The target is mitochondrial glutaredoxin-2 from an amphibian.

Target sequence: MWRAVPALGCRYGARRRFGRFRTWRMGGSSSSPSEQLDPAAVKLVEETISDNCVVIFSKTACPFCVMAKNVFNDINVNYTAVELDLQANGRQLQAVLHHMTGAGTVPRVFVNGRCIGGGTDTRKLHQEGKLLPMVRSCVFRSEN

Starting nanobody binder, numbered sequentially along the chain: EVQLVESGGGLVQAGGSLRLSCVASGIEFGYGRMAWYRQPPGNERDWVATIFYTRTSYADSVKGRFTVSRDNAKNTLYLQMNSLEPEDTATYYCWDRFDNIWGQGTLVTVSS

Co-folded model of the target and the binder:
């Protein structure tokens, strides 16, 4: 088991922003607008989380990814899984997720376009009765 | 407690510009979907603009004149309004789609 990253950048509810601290989180280097994110990967992440109520960025052999999927299965909620280890641009997708959410680890779970965290965060939201209401607030505006 | 607070409204002559701000507290909206709506006097609330990560979209009536942006370090959403017309007179609201939370609104009056 590899170490989990505890300080997630995307948790539902009140949270401190991470920082723009002393280290100019974008330094003078290639951190902010000059960060090299692959445009195709950006587009894919944006479209996927915009077009689907529940999206799980996952890897096929990841136990925490299975945990997240099981939570949605248990409440009869369909989800879209993107298996990063099966994508030719999986590393580029992971870089986008890291930039967007502060964490590049799997699973990265999105509901209604917002990252709610990883597998344990998803299970906690479910146990607290908060997950299903988030899913039910999904409203897809195709133009309708 | 999650709260959205708009500011920057006021009276402006046609052709003028205003920048509206919406500051969030109690939640970090990050790159999530946020929108501006407006309610003209005596009318229903109309969509104006949406921002979501790197994407923005606009109602046809404001394209080319209004720009939505965000500054996540300040937890603030902006609406830059240029070339204002009397028809832009409305109370402007910011909206957080995820939590379905609205601000209190800021009044913009465009005089001819």

All structures and outcomes described here are computed predictions rather than experimental measurements.

In which direction is Thr54Glu predicted to shift affinity for the target? Downward, so the starting design stays. The binder's Thr54, in CDR2, hydrogen-bonds to Glu46 on a target helix through both backbone and side chain. The variant has no reliable pose, probably because the new carboxylate repels that of Glu46.

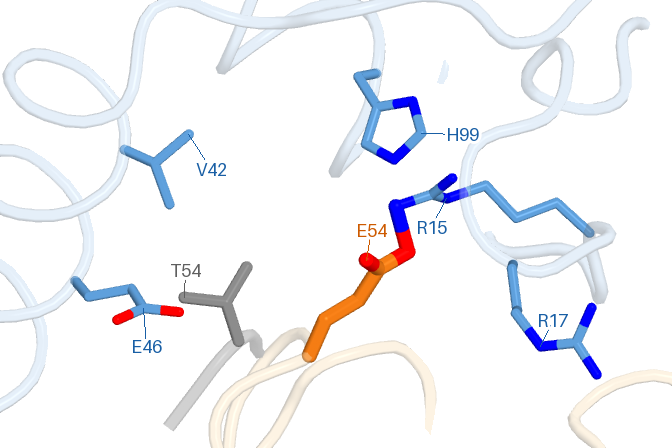
Thr54Glu near target Val42, Glu46 and His99, with the old side chain gray, the new one orange and target residues blue. In every panel, a dashed line is a polar contact in that particular model; the text follows the consensus of the predictions, so the two can differ.

Is any binding benefit expected from Tyr53Phe? None; it is a predicted liability and is dropped. Tyr53, also in CDR2, rests against the target's Val42, Glu46, His99 and Met100 and hydrogen-bonds to His99. Phenylalanine keeps the ring but cannot be placed with confidence, suggesting that the hydroxyl helps anchor the loop.

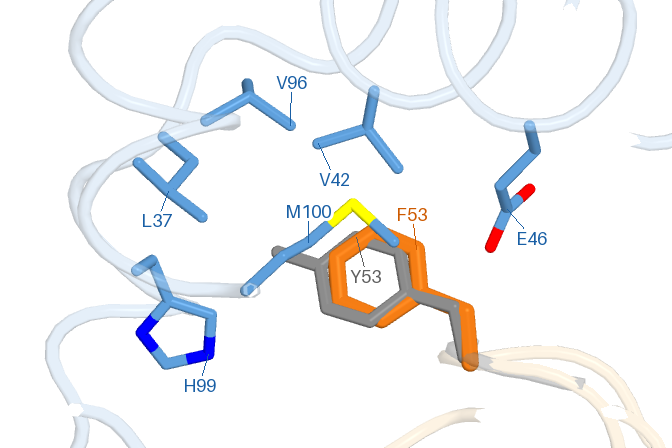
Tyr53Phe with target Val42, Glu46, His99 and Met100.

In what direction, if any, would Arg33Gly move binding? Predicted binding stays about level, and the substitution is not kept. Arg33, in CDR1, hydrogen-bonds to the target's Ser50, whereas glycine makes no lasting contact. The pose shifts: the binder's Tyr53 leaves target His99 for Ile49 and the backbone of Gly113, while its Arg55 stops packing against target Glu46. These gains and losses may cancel.

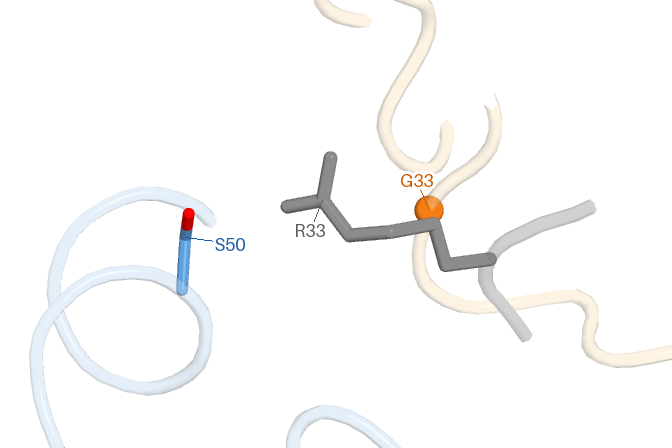
Arg33Gly with target Ser50.

Would Phe29Gly tighten or loosen the grip on the target? Tighten it, by prediction, making this the best design so far. Phe29, in CDR1, only grazes the target's Arg114, and glycine only grazes neighboring Cys115. The binder's Tyr53 again trades target His99 for Ile49 and the Gly113 backbone, and its Tyr31 leaves target Met100. Removing a bulky ring may let CDR1 settle, but the contacts alone do not explain the gain, since Tyr53 moves similarly with Arg33Gly.

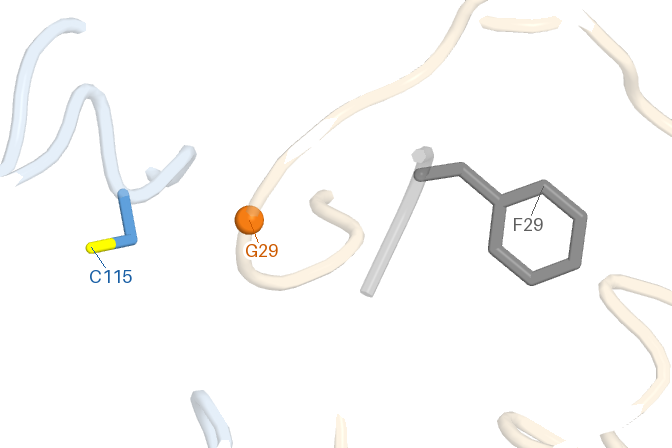
Phe29Gly with target Cys115, the old binder laid onto the new pose.

Which way does Phe52Gln shift affinity in the design now carrying Gly29? Sharply downward in the prediction, so Phe52 stays. This CDR2 ring lies against the target's Ile49, Ser50 and Gly113. Glutamine leaves the pose uncertain, presumably because a flexible, polar side chain cannot replace a broad nonpolar face.

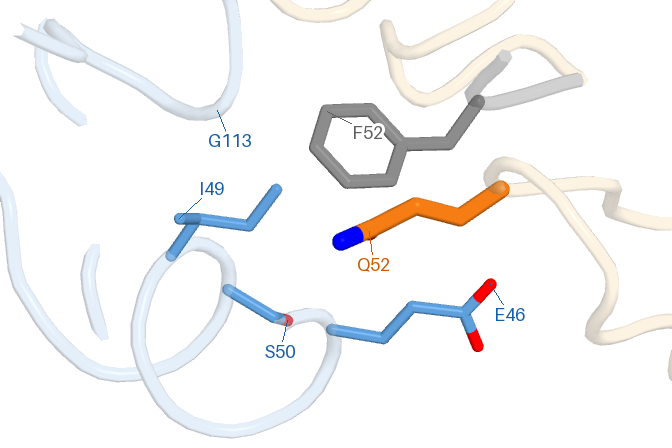
Phe52Gln with target Glu46, Ile49, Ser50 and Gly113.

Is there any benefit from pairing Tyr53Phe with Ser57Asp? None; the pair is a large predicted liability and is discarded. The binder's Tyr53 now packs against target Glu46, Ile49 and Met100 and hydrogen-bonds to the Gly113 backbone, while its Ser57, in CDR2, just brushes target Asn144. The variant has no dependable pose. The missing hydroxyl is a plausible cause, though the added negative charge could contribute.

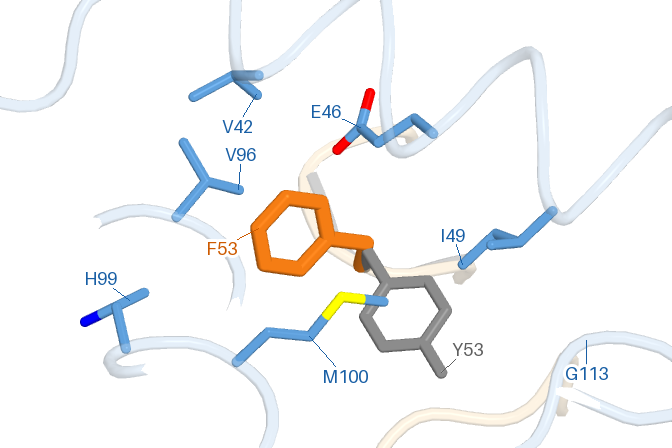
Tyr53Phe with target Glu46, Ile49, Met100 and Gly113.

Where, if anywhere, would Tyr31Gly and Thr54Ser together move binding? Upward, as modelled, and both join the best design so far. Tyr31, in CDR1, hardly meets the target's Gly113, and glycine only skims Gly113 and Arg114. Ser54 keeps both of threonine's hydrogen bonds to target Glu46 but loses the packing against it. Shedding bulk while keeping the hydroxyl may ease the fit, but neither substitution can be credited alone.

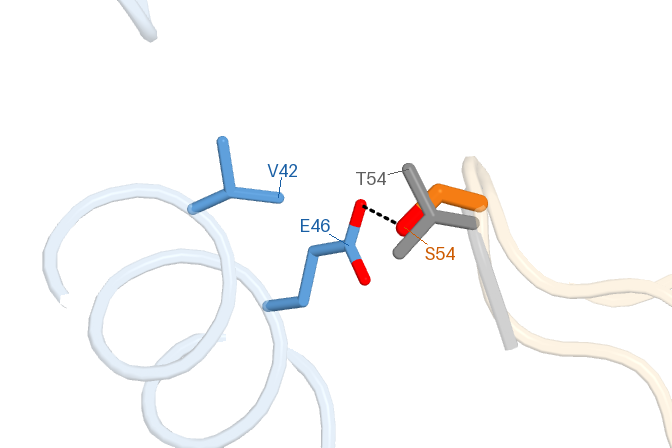
Thr54Ser with target Val42 and Glu46.

Would Gly31Ser with Phe98Leu tighten or loosen the grip? The predicted grip loosens greatly, and neither is kept. Ser31 skims the target's Gly113 and Arg114 just as glycine does. Phe98, in CDR3, packs against target Val111, Asn112, Arg114 and Met134; leucine retains only Asn112 and Arg114, while the binder's Tyr53 gains packing with target Gly113. Leucine may fit poorly, or serine may restrict the CDR1 backbone; this variant cannot separate the two.

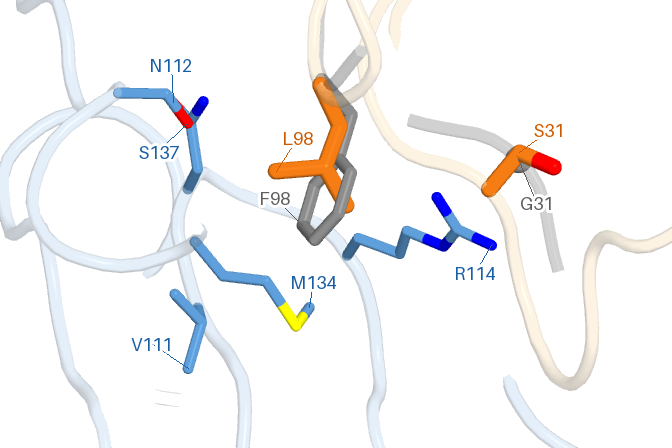
Phe98Leu and Gly31Ser with target Val111, Asn112, Arg114 and Met134.

How does Tyr53Phe alone shift affinity in the design carrying Gly29, Gly31 and Ser54? Predicted affinity falls steeply, so tyrosine stays. Phenylalanine could in principle still cover the target's Glu46, Ile49 and Met100, but it cannot hydrogen-bond through its side chain to the Gly113 backbone, and no convincing pose emerges. Only the hydroxyl differs, which points to that bond as an anchor.

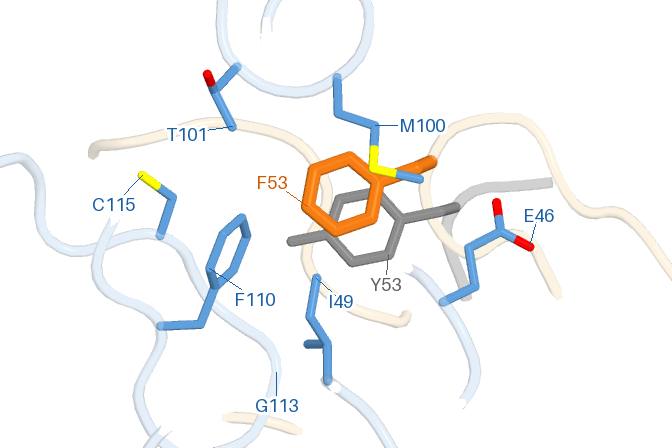
Tyr53Phe with target Glu46, Ile49, Met100 and Gly113.

Does Phe98Gln offer any binding benefit? No, it is predicted to do considerable harm and is set aside. The ring's contacts with the target's Val111, Asn112, Arg114 and Met134 give way to an uncertain pose. A polar amide probably suits this partly greasy patch badly.

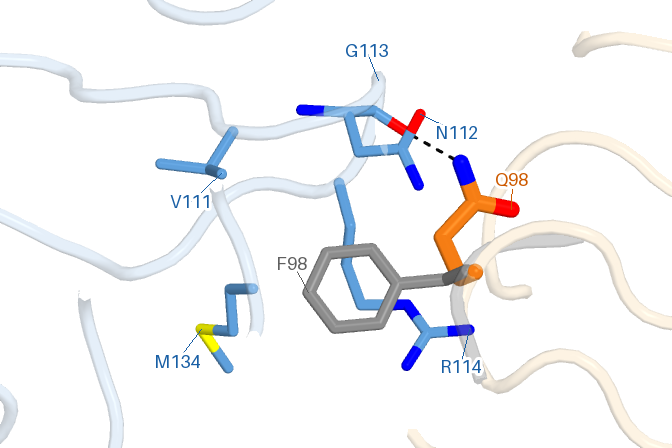
Phe98Gln with target Val111, Asn112, Arg114 and Met134.

In what direction, if any, would Tyr53Val move binding? Far downward in the model, leaving the best design so far unchanged. No trustworthy pose remains. Valine is likely too short to span the target's Glu46, Ile49 and Met100, and like phenylalanine it has no hydroxyl to offer Gly113.

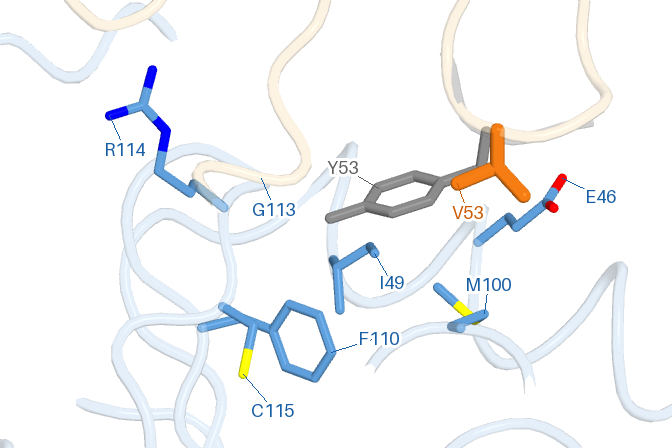
Tyr53Val, laid onto the earlier design's pose, with target Glu46, Ile49, Met100 and Gly113.

Would Phe52Pro tighten or loosen the hold on the target? It is expected to loosen it severely and is not adopted. As with glutamine, the aromatic face against target Ile49, Ser50 and Gly113 is gone and the binder cannot be placed reliably. Proline may also distort the backbone leading into the binder's Tyr53.

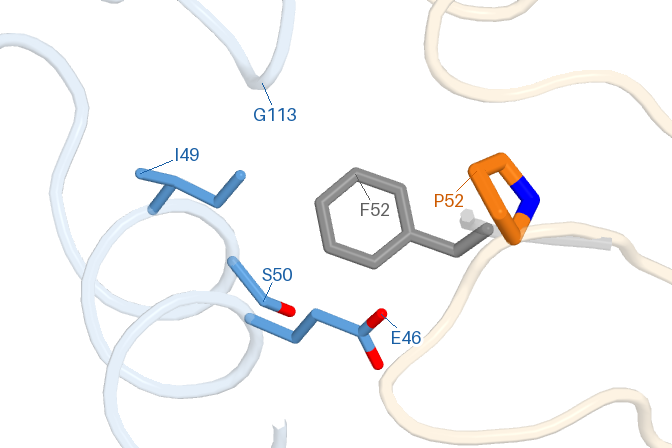
Phe52Pro, laid onto the earlier design's pose, with target Ile49, Ser50 and Gly113.

Which way does Phe98Val shift affinity? Predicted affinity rises, and this variant becomes the best design so far. Valine keeps the packing against target Asn112 and Arg114, loses Val111 and Met134, and adds a hydrogen bond from its backbone to Ser137. CDR1 also engages: the binder's Glu28 forms a salt bridge with target Lys130, its Gly30 pairs backbone to backbone with target Cys115, and its Gly31 backbone hydrogen-bonds to target Arg114. A compact nonpolar residue may let the binder sit closer. Leucine loses the same two contacts, so that loss alone is unlikely to explain the earlier variant's decline.

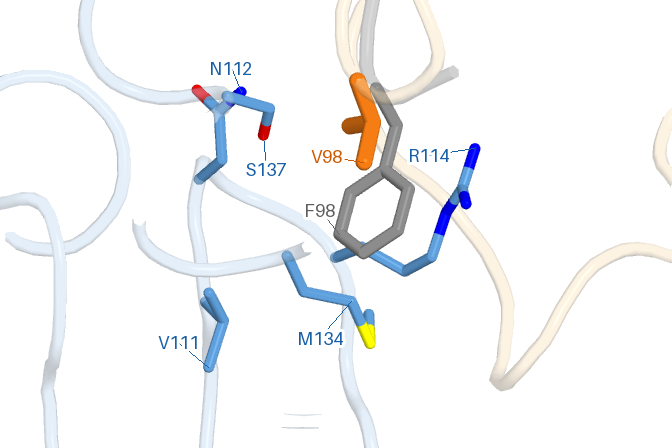
Phe98Val with target Val111, Asn112, Arg114, Met134 and Ser137.

Is any benefit expected from combining Arg33Ala and Tyr53Gly? None; the predicted penalty is large, and both are dropped. The binder loses the side chain that bonds to target Ser50 and the one that covers Glu46, Ile49 and Met100 and bonds to Gly113. Its pose becomes uncertain. Earlier single substitutions make Tyr53 the likelier cause, although this pair does not isolate it.

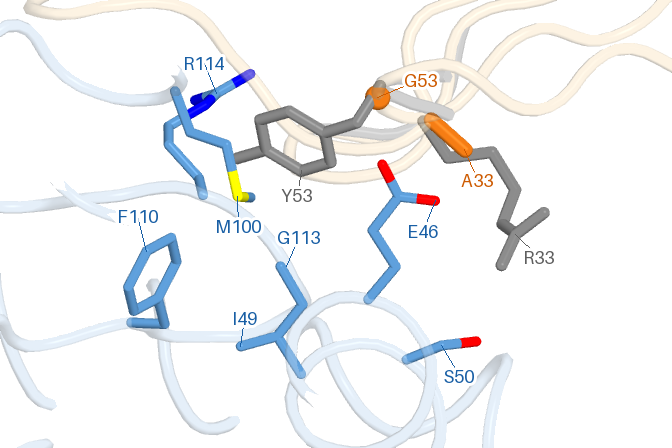
Tyr53Gly and Arg33Ala, laid onto the earlier design's pose, with target Glu46, Ile49, Ser50, Met100 and Gly113.

In what direction, if any, would Gly30Lys move binding? Upward, by prediction, and the substitution is kept. This CDR1 position makes the same backbone-to-backbone hydrogen bond with the target's Cys115 before and after. The lysine side chain gains no clear contact, so the contacts leave the improvement unexplained.

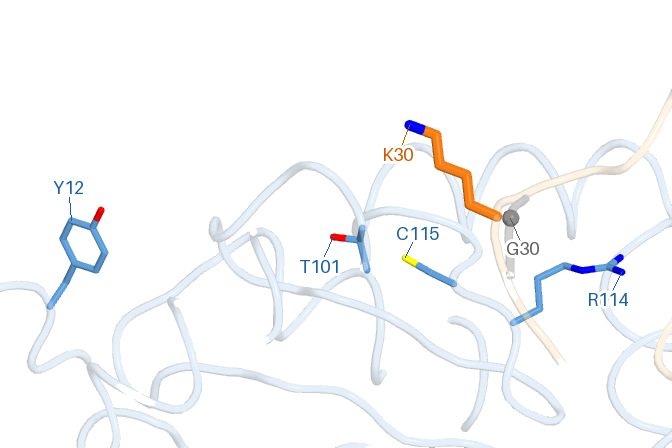
Gly30Lys with target Tyr12, Thr101, Arg114 and Cys115.

That variant is the best overall, carrying Phe29Gly, Gly30Lys, Tyr31Gly, Thr54Ser and Phe98Val. It is predicted to bind far better than the starting design, with a confidently modelled interface.

Final sequence: EVQLVESGGGLVQAGGSLRLSCVASGIEGKGGRMAWYRQPPGNERDWVATIFYSRTSYADSVKGRFTVSRDNAKNTLYLQMNSLEPEDTATYYCWDRVDNIWGQGTLVTVSS

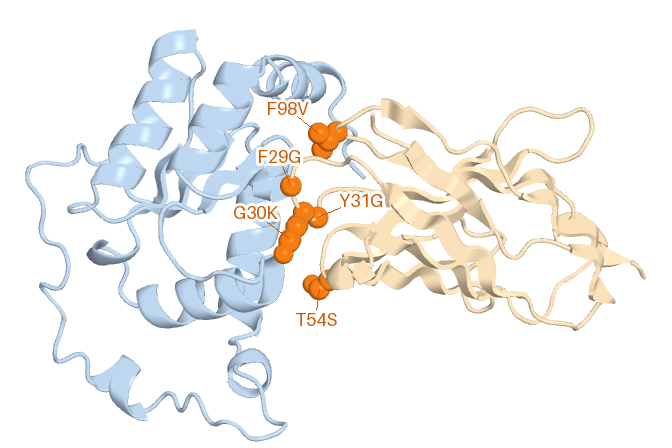
The final complex, with the target pale blue, the binder pale orange and side chains that differ from the start as orange spheres.

Against this target, the predictions favor a binder that grips two neighboring surfaces. On the helical surface, CDR2 does best with an aromatic Phe52 against target Ile49 and Ser50, and with Tyr53 covering target Ile49 and Met100 while bonding to the Gly113 backbone. A small hydroxyl side chain at binder position 54 suits target Glu46. The binder's Arg33 bonds to target Ser50 but appears dispensable in the starting design.

Along the target's Gly113 to Cys115 stretch, the predictions favor backbone hydrogen bonds from binder residues 30 to 32, with glycines at 29 and 31 and lysine at 30. The binder's Asp96 and Asp99 form salt bridges with target Arg114, and its Glu28 with target Lys130, though no variant tests these. Binder position 98 does best with compact, nonpolar valine, which in the final model packs against target Asn112, Arg114 and Met134. The changes to avoid, as modelled, are replacing Tyr53, losing the aromatic ring at 52, placing a negative charge at 54 and putting polar glutamine at 98.